Fitting a nanobody to the nucleoside diphosphate kinase regulator

A glutamate sits on a helix of the nucleoside diphosphate kinase regulator from Pseudomonadota, offering a negative charge beside a hydrophobic patch. That surface is our binding site.

Target sequence: MRERNYPEMPEIIVSQQDQQRLTVLAMDALNRSPDVASELIAEMERARVVPTVPSSVVRMGSIVTYRADDGRERRVQLVFPGQADIGSGKISILTPIGTALIGLSEGQSIAWTARDGTERHLTVLKVEDPPEEFDDANGPSAD

Starting nanobody: EVQLVESGGGLVQAGGSLRLSCVASGITIEGHVMAWYRQPPGNERDWVATIVGPRPYYADSVKGRFTVSRDNAKNTLYLQMNSLEPEDTATYYCWDHKYKIWGQGTLVTVSS

Predicted complex (target, then binder):
Amino acid sequence: MRERNYPEMPEIIVSQQDQQRLTVLAMDALNRSPDVASELIAEMERARVVPTVPSSVVRMGSIVTYRADDGRERRVQLVFPGQADIGSGKISILTPIGTALIGLSEGQSIAWTARDGTERHLTVLKVEDPPEEFDDANGPSAD
Amino acid sequence: EVQLVESGGGLVQAGGSLRLSCVASGITIEGHVMAWYRQPPGNERDWVATIVGPRPYYADSVKGRFTVSRDNAKNTLYLQMNSLEPEDTATYYCWDHKYKIWGQGTLVTVSS
């Protein structure tokens, strides 16, 4: 039997801005993606809301290096759904992996459920700040 | 073995109230993310309300009129619907996120 040395649901940290807008985004997605949207709402409800998110914590726009169960490292940018592009490594918050990553600190692990129902784990290895252009895409005057 | 069964639907006049129940069997719903959805005749399913632990969330169209709640002792999710309008006419479904199961639905018809 494998022994777990970390909580099944690690504490996650988010800004007030991200908690509010991700909750609204998830609510808007409840019709078409009830599973992922419900998971994102649940994550935002349990999150510890702080005024300033540490640079080691995954937030919207962060570039994240994580290790999956297959031992491989992957480097992705966590983005809003309209910004997703698998070819450039931009994954939507409204995906199982995207929802699993938000709010995790470097070194933390979390369980997530793949599309086939299999439980998997990932570990956050490195978090890089969002690139400057990400804020422009998220602003009120971006379009 | 695992089931959600909705009840409490029926015909009601506009301005009236109904309370829907969703009884779970084969699972314990305490702490689960659960939701109510509705499907109006001839239309797509619409999200109505979600409960996360003790905290409710509502679609704008029902906010202030509907209340979602949970009774853990009865293993039952409720939807209290007040000030009903004809556009609330739909089949209402209960949904549990953890087990990804739907109930069979209960029909609510609101006459003008």
């Amino acid at each position: 039997m494998r022994e777990r040395n970390y909580p099944e649901m690690p504490e996650i940290i988010v800004s007030q801005q991200d908690q509010q807008r991700l909750t609204v985004l998830a609510m808007d997605a409840l019709n078409r993606s009830p599973d992922v949207a419900s998971e994102l709402i649940a994550e935002m409800e349990r999150a510890r809301v702080v005024p300033t998110v540490p640079s080691s914590v995954v937030r919207m726009g962060s570039i994240v290096t994580y290790r999956a169960d297959d031992g491989r490292e992957r480097r992705v940018q966590l983005v809003f759904p309209g910004q997703a592009d698998i070819g450039s490594g931009k994954i939507s918050i409204l995906t199982p992996i995207g929802t699993a990553l938000i709010g995790l600190s470097e070194g933390q692990s979390i369980a997530w459920t793949a599309r086939d129902g299999t439980e998997r784990h990932l570990t956050v290895l490195k978090v890089e700040d969002p690139p400057e252009e990400f804020d422009d895409a998220n602003g009120p005057s971006a379009d | 073995e695992v089931q959600l069964v909705e009840s409490g639907g029926g015909l009601v006049q506009a301005g009236g109230s109904l309370r829907l129940s969703c009884v779970a069997s084969g699972i314990t719903i305490e702490g689960h993310v659960m939701a109510w959805y509705r499907q109006p005749p001839g239309n797509e399913r619409d999200w109505v309300a979600t409960i996360v632990g003790p905290r409710p969330y509502y679609a704008d169209s029902v906010k202030g009129r509907f209340t979602v709640s949970r009774d853990n002792a009865k293993n039952t999710l409720y939807l209290q619907m007040n000030s009903l309008e004809p556009e609330d006419t739909a089949t209402y479904y209960c949904w549990d996120h953890k087990y990804k199961i739907w109930g069979q639905g209960t029909l609510v018809t609101v006459s003008s």

All structures and outcomes here come from computation, with no affinity ever measured. Numbering runs sequentially along each chain, without an antibody scheme, and residues belong to the binder unless marked as the target's. Each mutant is made from and compared with the reference, the best design so far.

Problem: In CDR2, R55 forms a salt bridge with that glutamate, target E45. Y57 hydrogen-bonds to it and touches target T23 and I41, while Y58 grazes target M27. What do R55->E, Y57->R and Y58->A do?

Solution: Computed binding goes down. The nanobody shifts, E55 has no lasting contact, and R57 lies against target M27 and L30. An acid probably makes a poor neighbor for the glutamate.

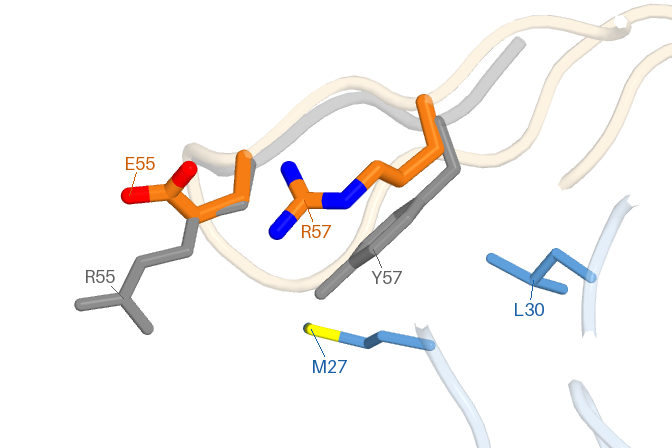
Y57->R and R55->E near target M27 and L30, overlaid in the new pose, with old side chains gray, new ones orange and target residues blue. These views use one predicted model apiece and draw its polar contacts as dashes; the text follows the consensus of the predictions, so the two can differ.

Problem: W95 in CDR3 rests on target D35 and S38. What if W95->H joins R55->D and Y57->W, which replace the glutamate's polar partners?

Solution: The mutant comes out far behind in the prediction. The pose shifts, W57 meets target M27 and L30, and H95 only brushes target E39. Losing the bonds to target E45 and the broad tryptophan ring may both matter.

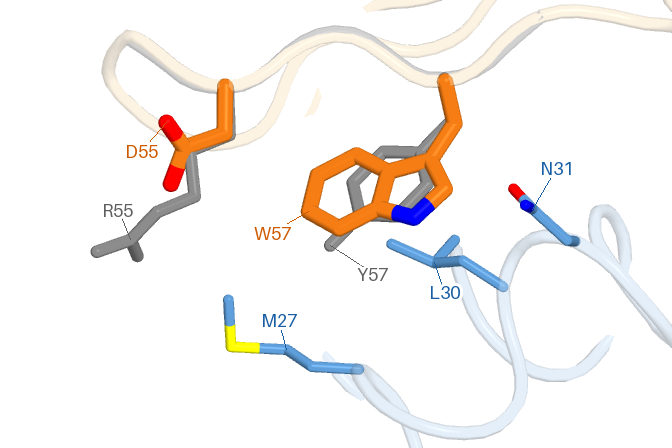
Y57->W and R55->D, overlaid near target M27, L30 and N31.

Problem: Neither P54 in CDR2 nor K98 in CDR3 keeps contact with the target. Do P54->S and K98->R matter?

Solution: Computed binding is about unchanged. Neither new residue engages the target, and the reference stays.

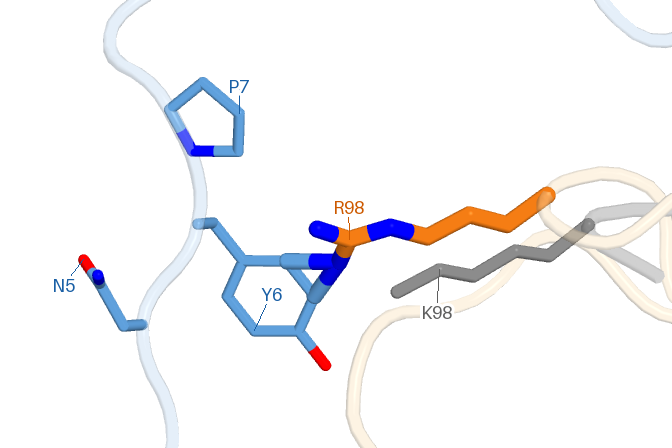
K98->R with target N5, Y6 and P7.

Problem: Like K98, neighboring Y99 has no steady partner. What about K98->P and Y99->D?

Solution: The pair is expected to enhance affinity and enters the reference. Neither residue holds a target contact, though V33 in CDR1 now meets target S38. Proline may stiffen the loop, but the contacts leave the gain largely unexplained.

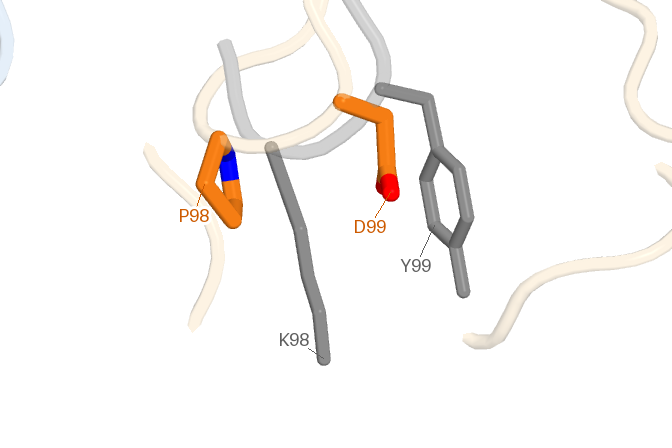
K98->P and Y99->D on the binder.

Problem: V52 in CDR2 touches target E45, while Y57 bonds to that glutamate and now lies against target M27 and I41. How do V52->Q and Y57->N fare?

Solution: Computed binding goes down sharply, and no reliable pose emerges. Polar amides may suit this partly hydrophobic surface poorly.

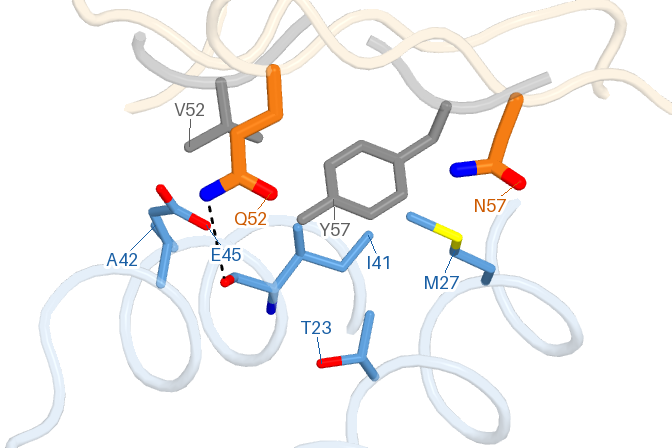
V52->Q and Y57->N with target T23, M27, I41, A42 and E45.

Problem: V52 and R55 meet target E45, and Y58 skims target M27. What follows from V52->L, R55->D and Y58->R?

Solution: They are expected to reduce affinity greatly. L52 touches target A42 and E45, and R58 still skims target M27, but D55 disengages. The lost salt bridge is the likeliest cause.

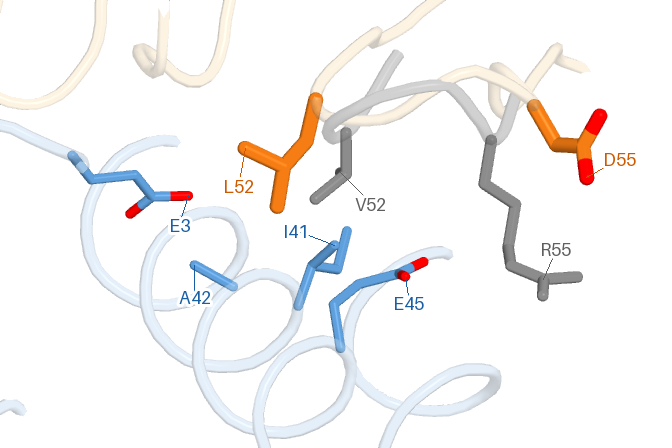
V52->L and R55->D with target E3, I41, A42 and E45.

Problem: W95 covers target P34, D35 and S38, while Y57 and Y58 sit by target M27. Can the smaller side chains of Y57->L, Y58->N and W95->G serve?

Solution: The prediction puts them far behind. L57 reaches target M27 and L30 in a shifted pose, N58 and G95 make no steady contact, and framework Y37 leaves target L30. Glycine presumably leaves the tryptophan's space empty.

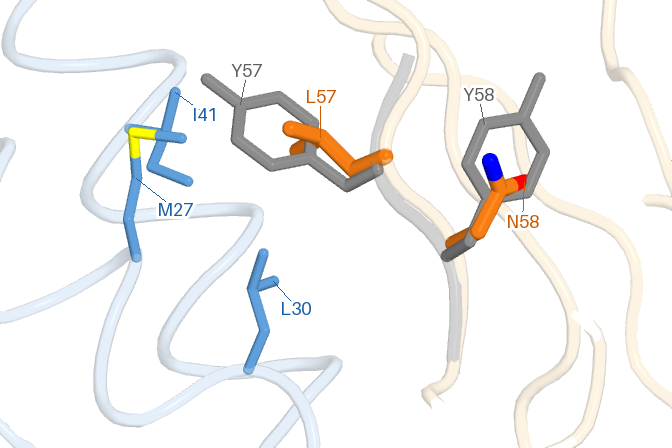
Y57->L and Y58->N, overlaid near target M27, L30 and I41.

Problem: H32 in CDR1 and D99 lack steady partners, whereas Y57 bonds to target E45. What do H32->D, Y57->F and D99->Y bring?

Solution: Computed binding goes down steeply. D32 forms a salt bridge with target R4, which Y99 also touches, but the nanobody shifts. F57 moves onto target L30 and Y37 loses its hold there, perhaps outweighing the gains.

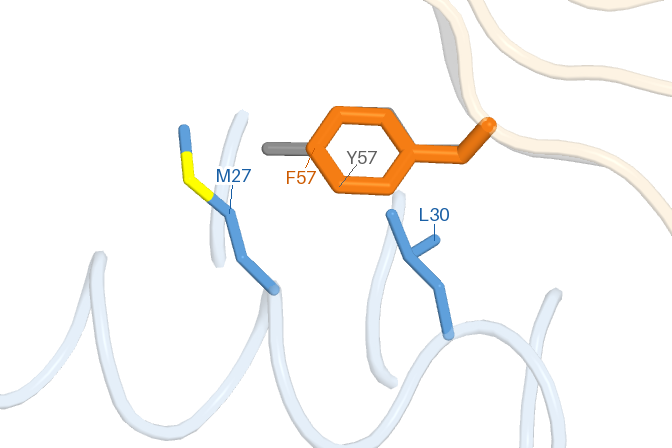
Y57->F, overlaid near target M27 and L30.

Problem: Alongside W95 on the target helix, H97 hydrogen-bonds to target E39 and K100 touches target D35. How does CDR3 take W95->L, H97->Y and K100->H?

Solution: A large reduction in affinity is expected. The nanobody docks differently, with Y97 and H100 against target E39 and L95 disengaged. Leucine may be too small to replace the ring.

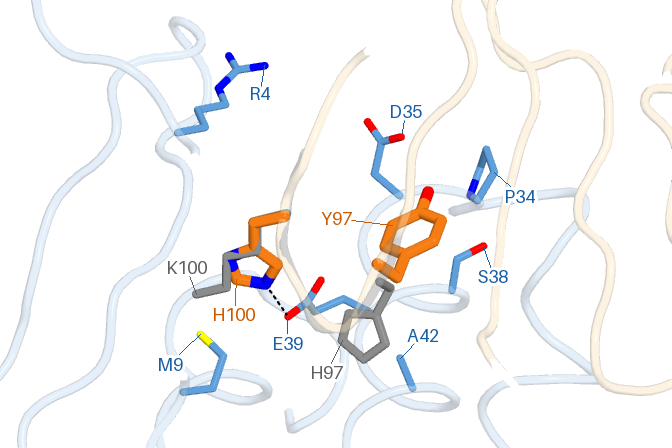
H97->Y and K100->H, overlaid near target M9, D35, S38 and E39.

Problem: Y58 grazes target M27, and W95 spans target P34, D35 and S38. What happens with Y58->F and W95->F, both still aromatic?

Solution: This mutant lands far behind in the prediction. In a different pose, F58 brushes target N31 and F95 finds no lasting partner, suggesting that position 95 needs more than aromatic character.

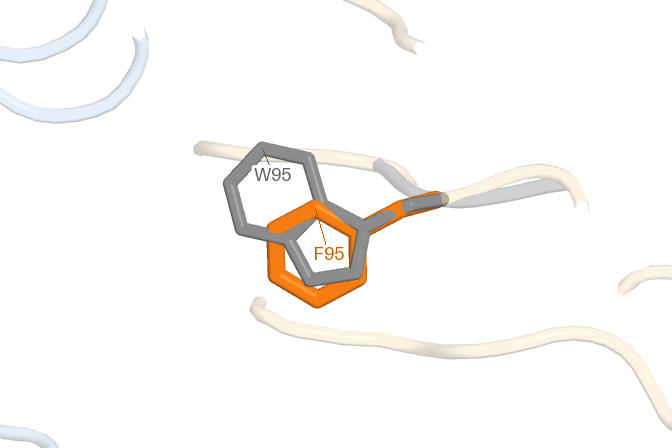
W95->F, overlaid in the new pose.

Problem: Y57 bonds to target E45, and K100 rests against target D35. What comes of Y57->F and K100->Y?

Solution: Computed binding goes far down, leaving no trustworthy pose. Removing a positive charge beside an aspartate could contribute, though neither substitution is tested alone.

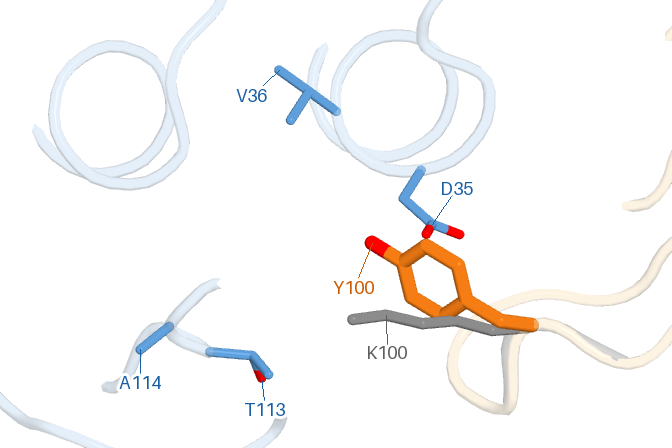
K100->Y, laid onto the reference pose near target D35, V36, T113 and A114.

Problem: R55 and Y57 hold target E45, and W95 lies over target D35. What about R55->Y, Y57->I and W95->R?

Solution: Predicted affinity is much reduced. The placement is too uncertain to show which replacement is responsible.

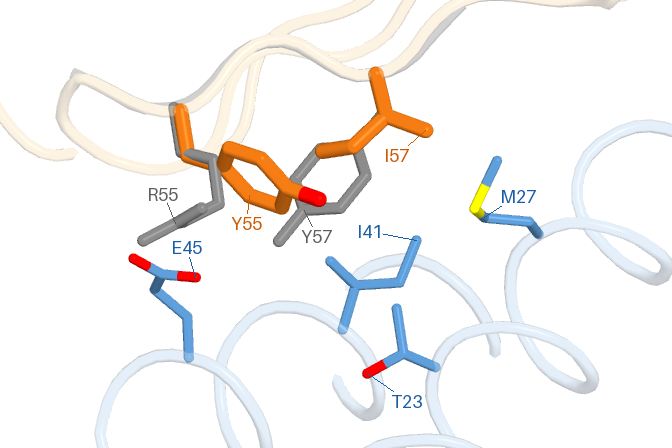
Y57->I and R55->Y, laid onto the reference pose near target T23, M27, I41 and E45.

Problem: V33 and W95 both touch target S38. Can V33->Y and W95->N move the aromatic bulk from CDR3 to CDR1?

Solution: The swap comes out far behind in the prediction, without a dependable pose. Tyrosine on another loop probably cannot stand in for the tryptophan.

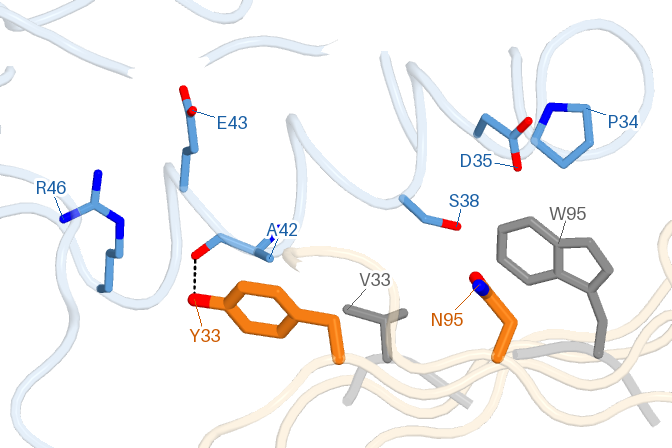
V33->Y and W95->N with target P34, D35, S38 and A42.

Problem: R55 and Y57 both bond to target E45. Can other hydrogen-bond donors, R55->H and Y57->N, do the job?

Solution: Computed binding goes down heavily. H55 does hydrogen-bond to the glutamate, but the salt bridge is gone and N57 keeps only target M27. Charge and ring surface may both count.

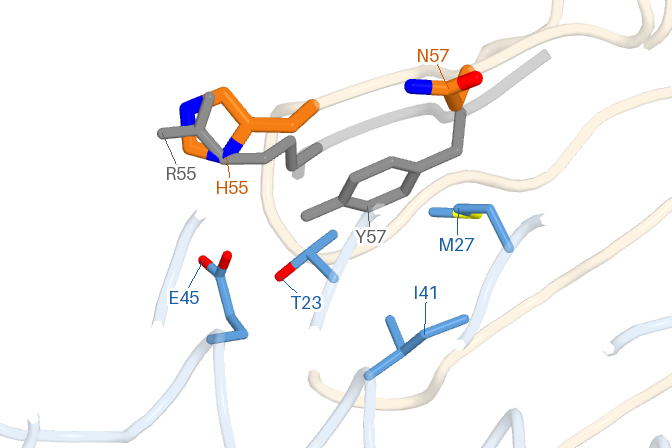
Y57->N and R55->H with target T23, M27, I41 and E45.

Problem: Y58 skims target M27, while W95 sits over target P34, D35 and S38. How do the branched side chains of Y58->V and W95->I compare?

Solution: They are expected to reduce affinity substantially, and the pose is unresolved. Hydrophobicity alone seems insufficient at position 95.

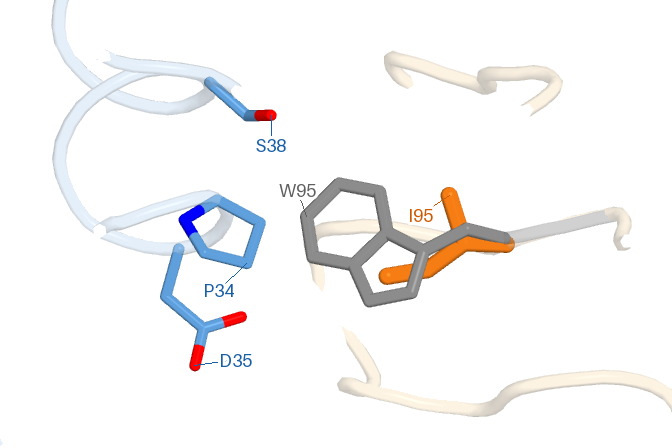
W95->I, laid onto the reference pose near target P34, D35 and S38.

Problem: G31 in CDR1 and P56 in CDR2 hold no target contact, while Y57 engages target M27, I41 and E45. What do G31->R, P56->G and Y57->F do?

Solution: Computed binding goes up, and this becomes the reference. F57 gives up the hydrogen bond but nestles among target T23, M27, I41 and E45. R31 and G56 have no steady partners. Since F57 also appears in mutants that fall behind, context seems to matter, and the flexible glycine next door may help it settle.

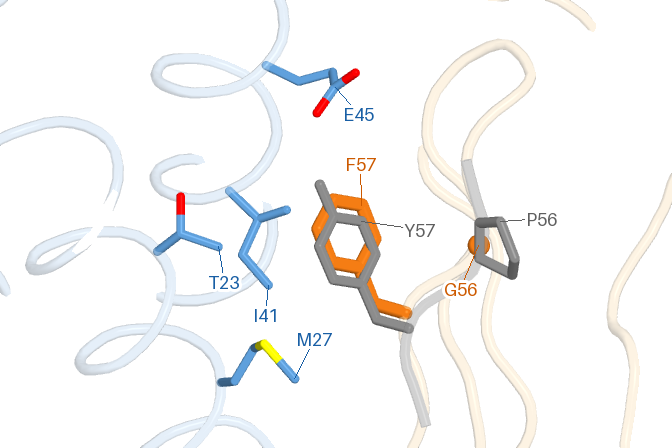
Y57->F and P56->G with target T23, M27, I41 and E45.

Problem: E30 and H32 in CDR1 lack lasting contacts, and Y58 grazes target M27. What follows from E30->F, H32->D and Y58->F?

Solution: The mutant comes out ahead in the prediction and is kept. D32 forms a salt bridge with target R4 and hydrogen-bonds to target Y6, as does the backbone of F30. G26 pairs backbone to backbone with target R2, while F58 still only grazes target M27. Engaging the target's N-terminal loop plausibly outweighs the contact lost between V33 and target S38 and the bond lost between H97 and target E39.

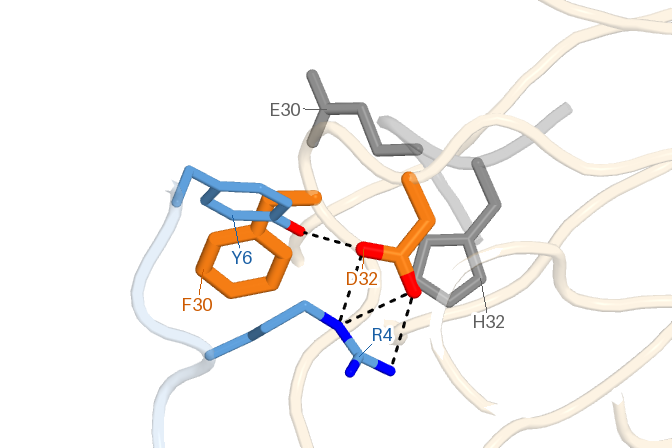
H32->D and E30->F with target R4 and Y6.

That mutant is the best overall, far ahead of the start in the prediction and with a confidently modelled interface. It carries E30->F, G31->R, H32->D, P56->G, Y57->F, Y58->F, K98->P and Y99->D.

Final sequence: EVQLVESGGGLVQAGGSLRLSCVASGITIFRDVMAWYRQPPGNERDWVATIVGPRGFFADSVKGRFTVSRDNAKNTLYLQMNSLEPEDTATYYCWDHPDKIWGQGTLVTVSS

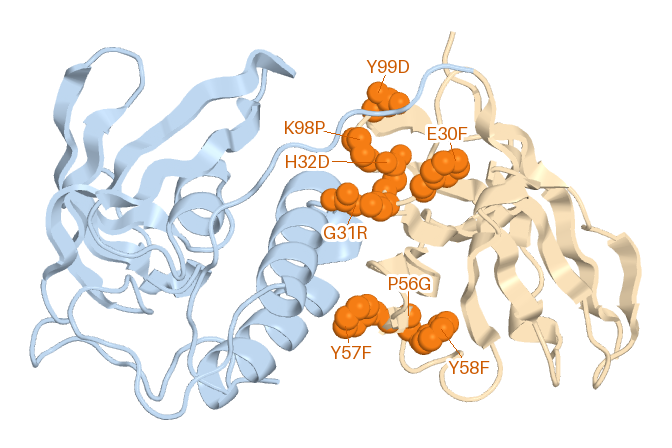
The final complex, with the target pale blue, the binder pale orange and side chains that differ from the start as orange spheres.

On the target's helices, the predictions favor a positive R55 facing target E45, a hydrophobic V52 nearby, and phenylalanine or tyrosine at 57 against target M27 and I41. They favor the full ring of W95 over target P34, D35 and S38, with H97 and K100 alongside. Framework Y37 and W47, never varied, supply aromatic contacts around target L30.

At the target's N-terminal loop, the best model pairs the CDR1 backbone with target R2 and Y6 and surrounds target R4 with the acids D32, D96 and D99. Because substitutions always come in groups, individual credit remains an inference. Still, the predictions argue against an acid at 55, a nonaromatic residue at 57 or any tested replacement of W95, and favor keeping that core while the surrounding loops add contacts.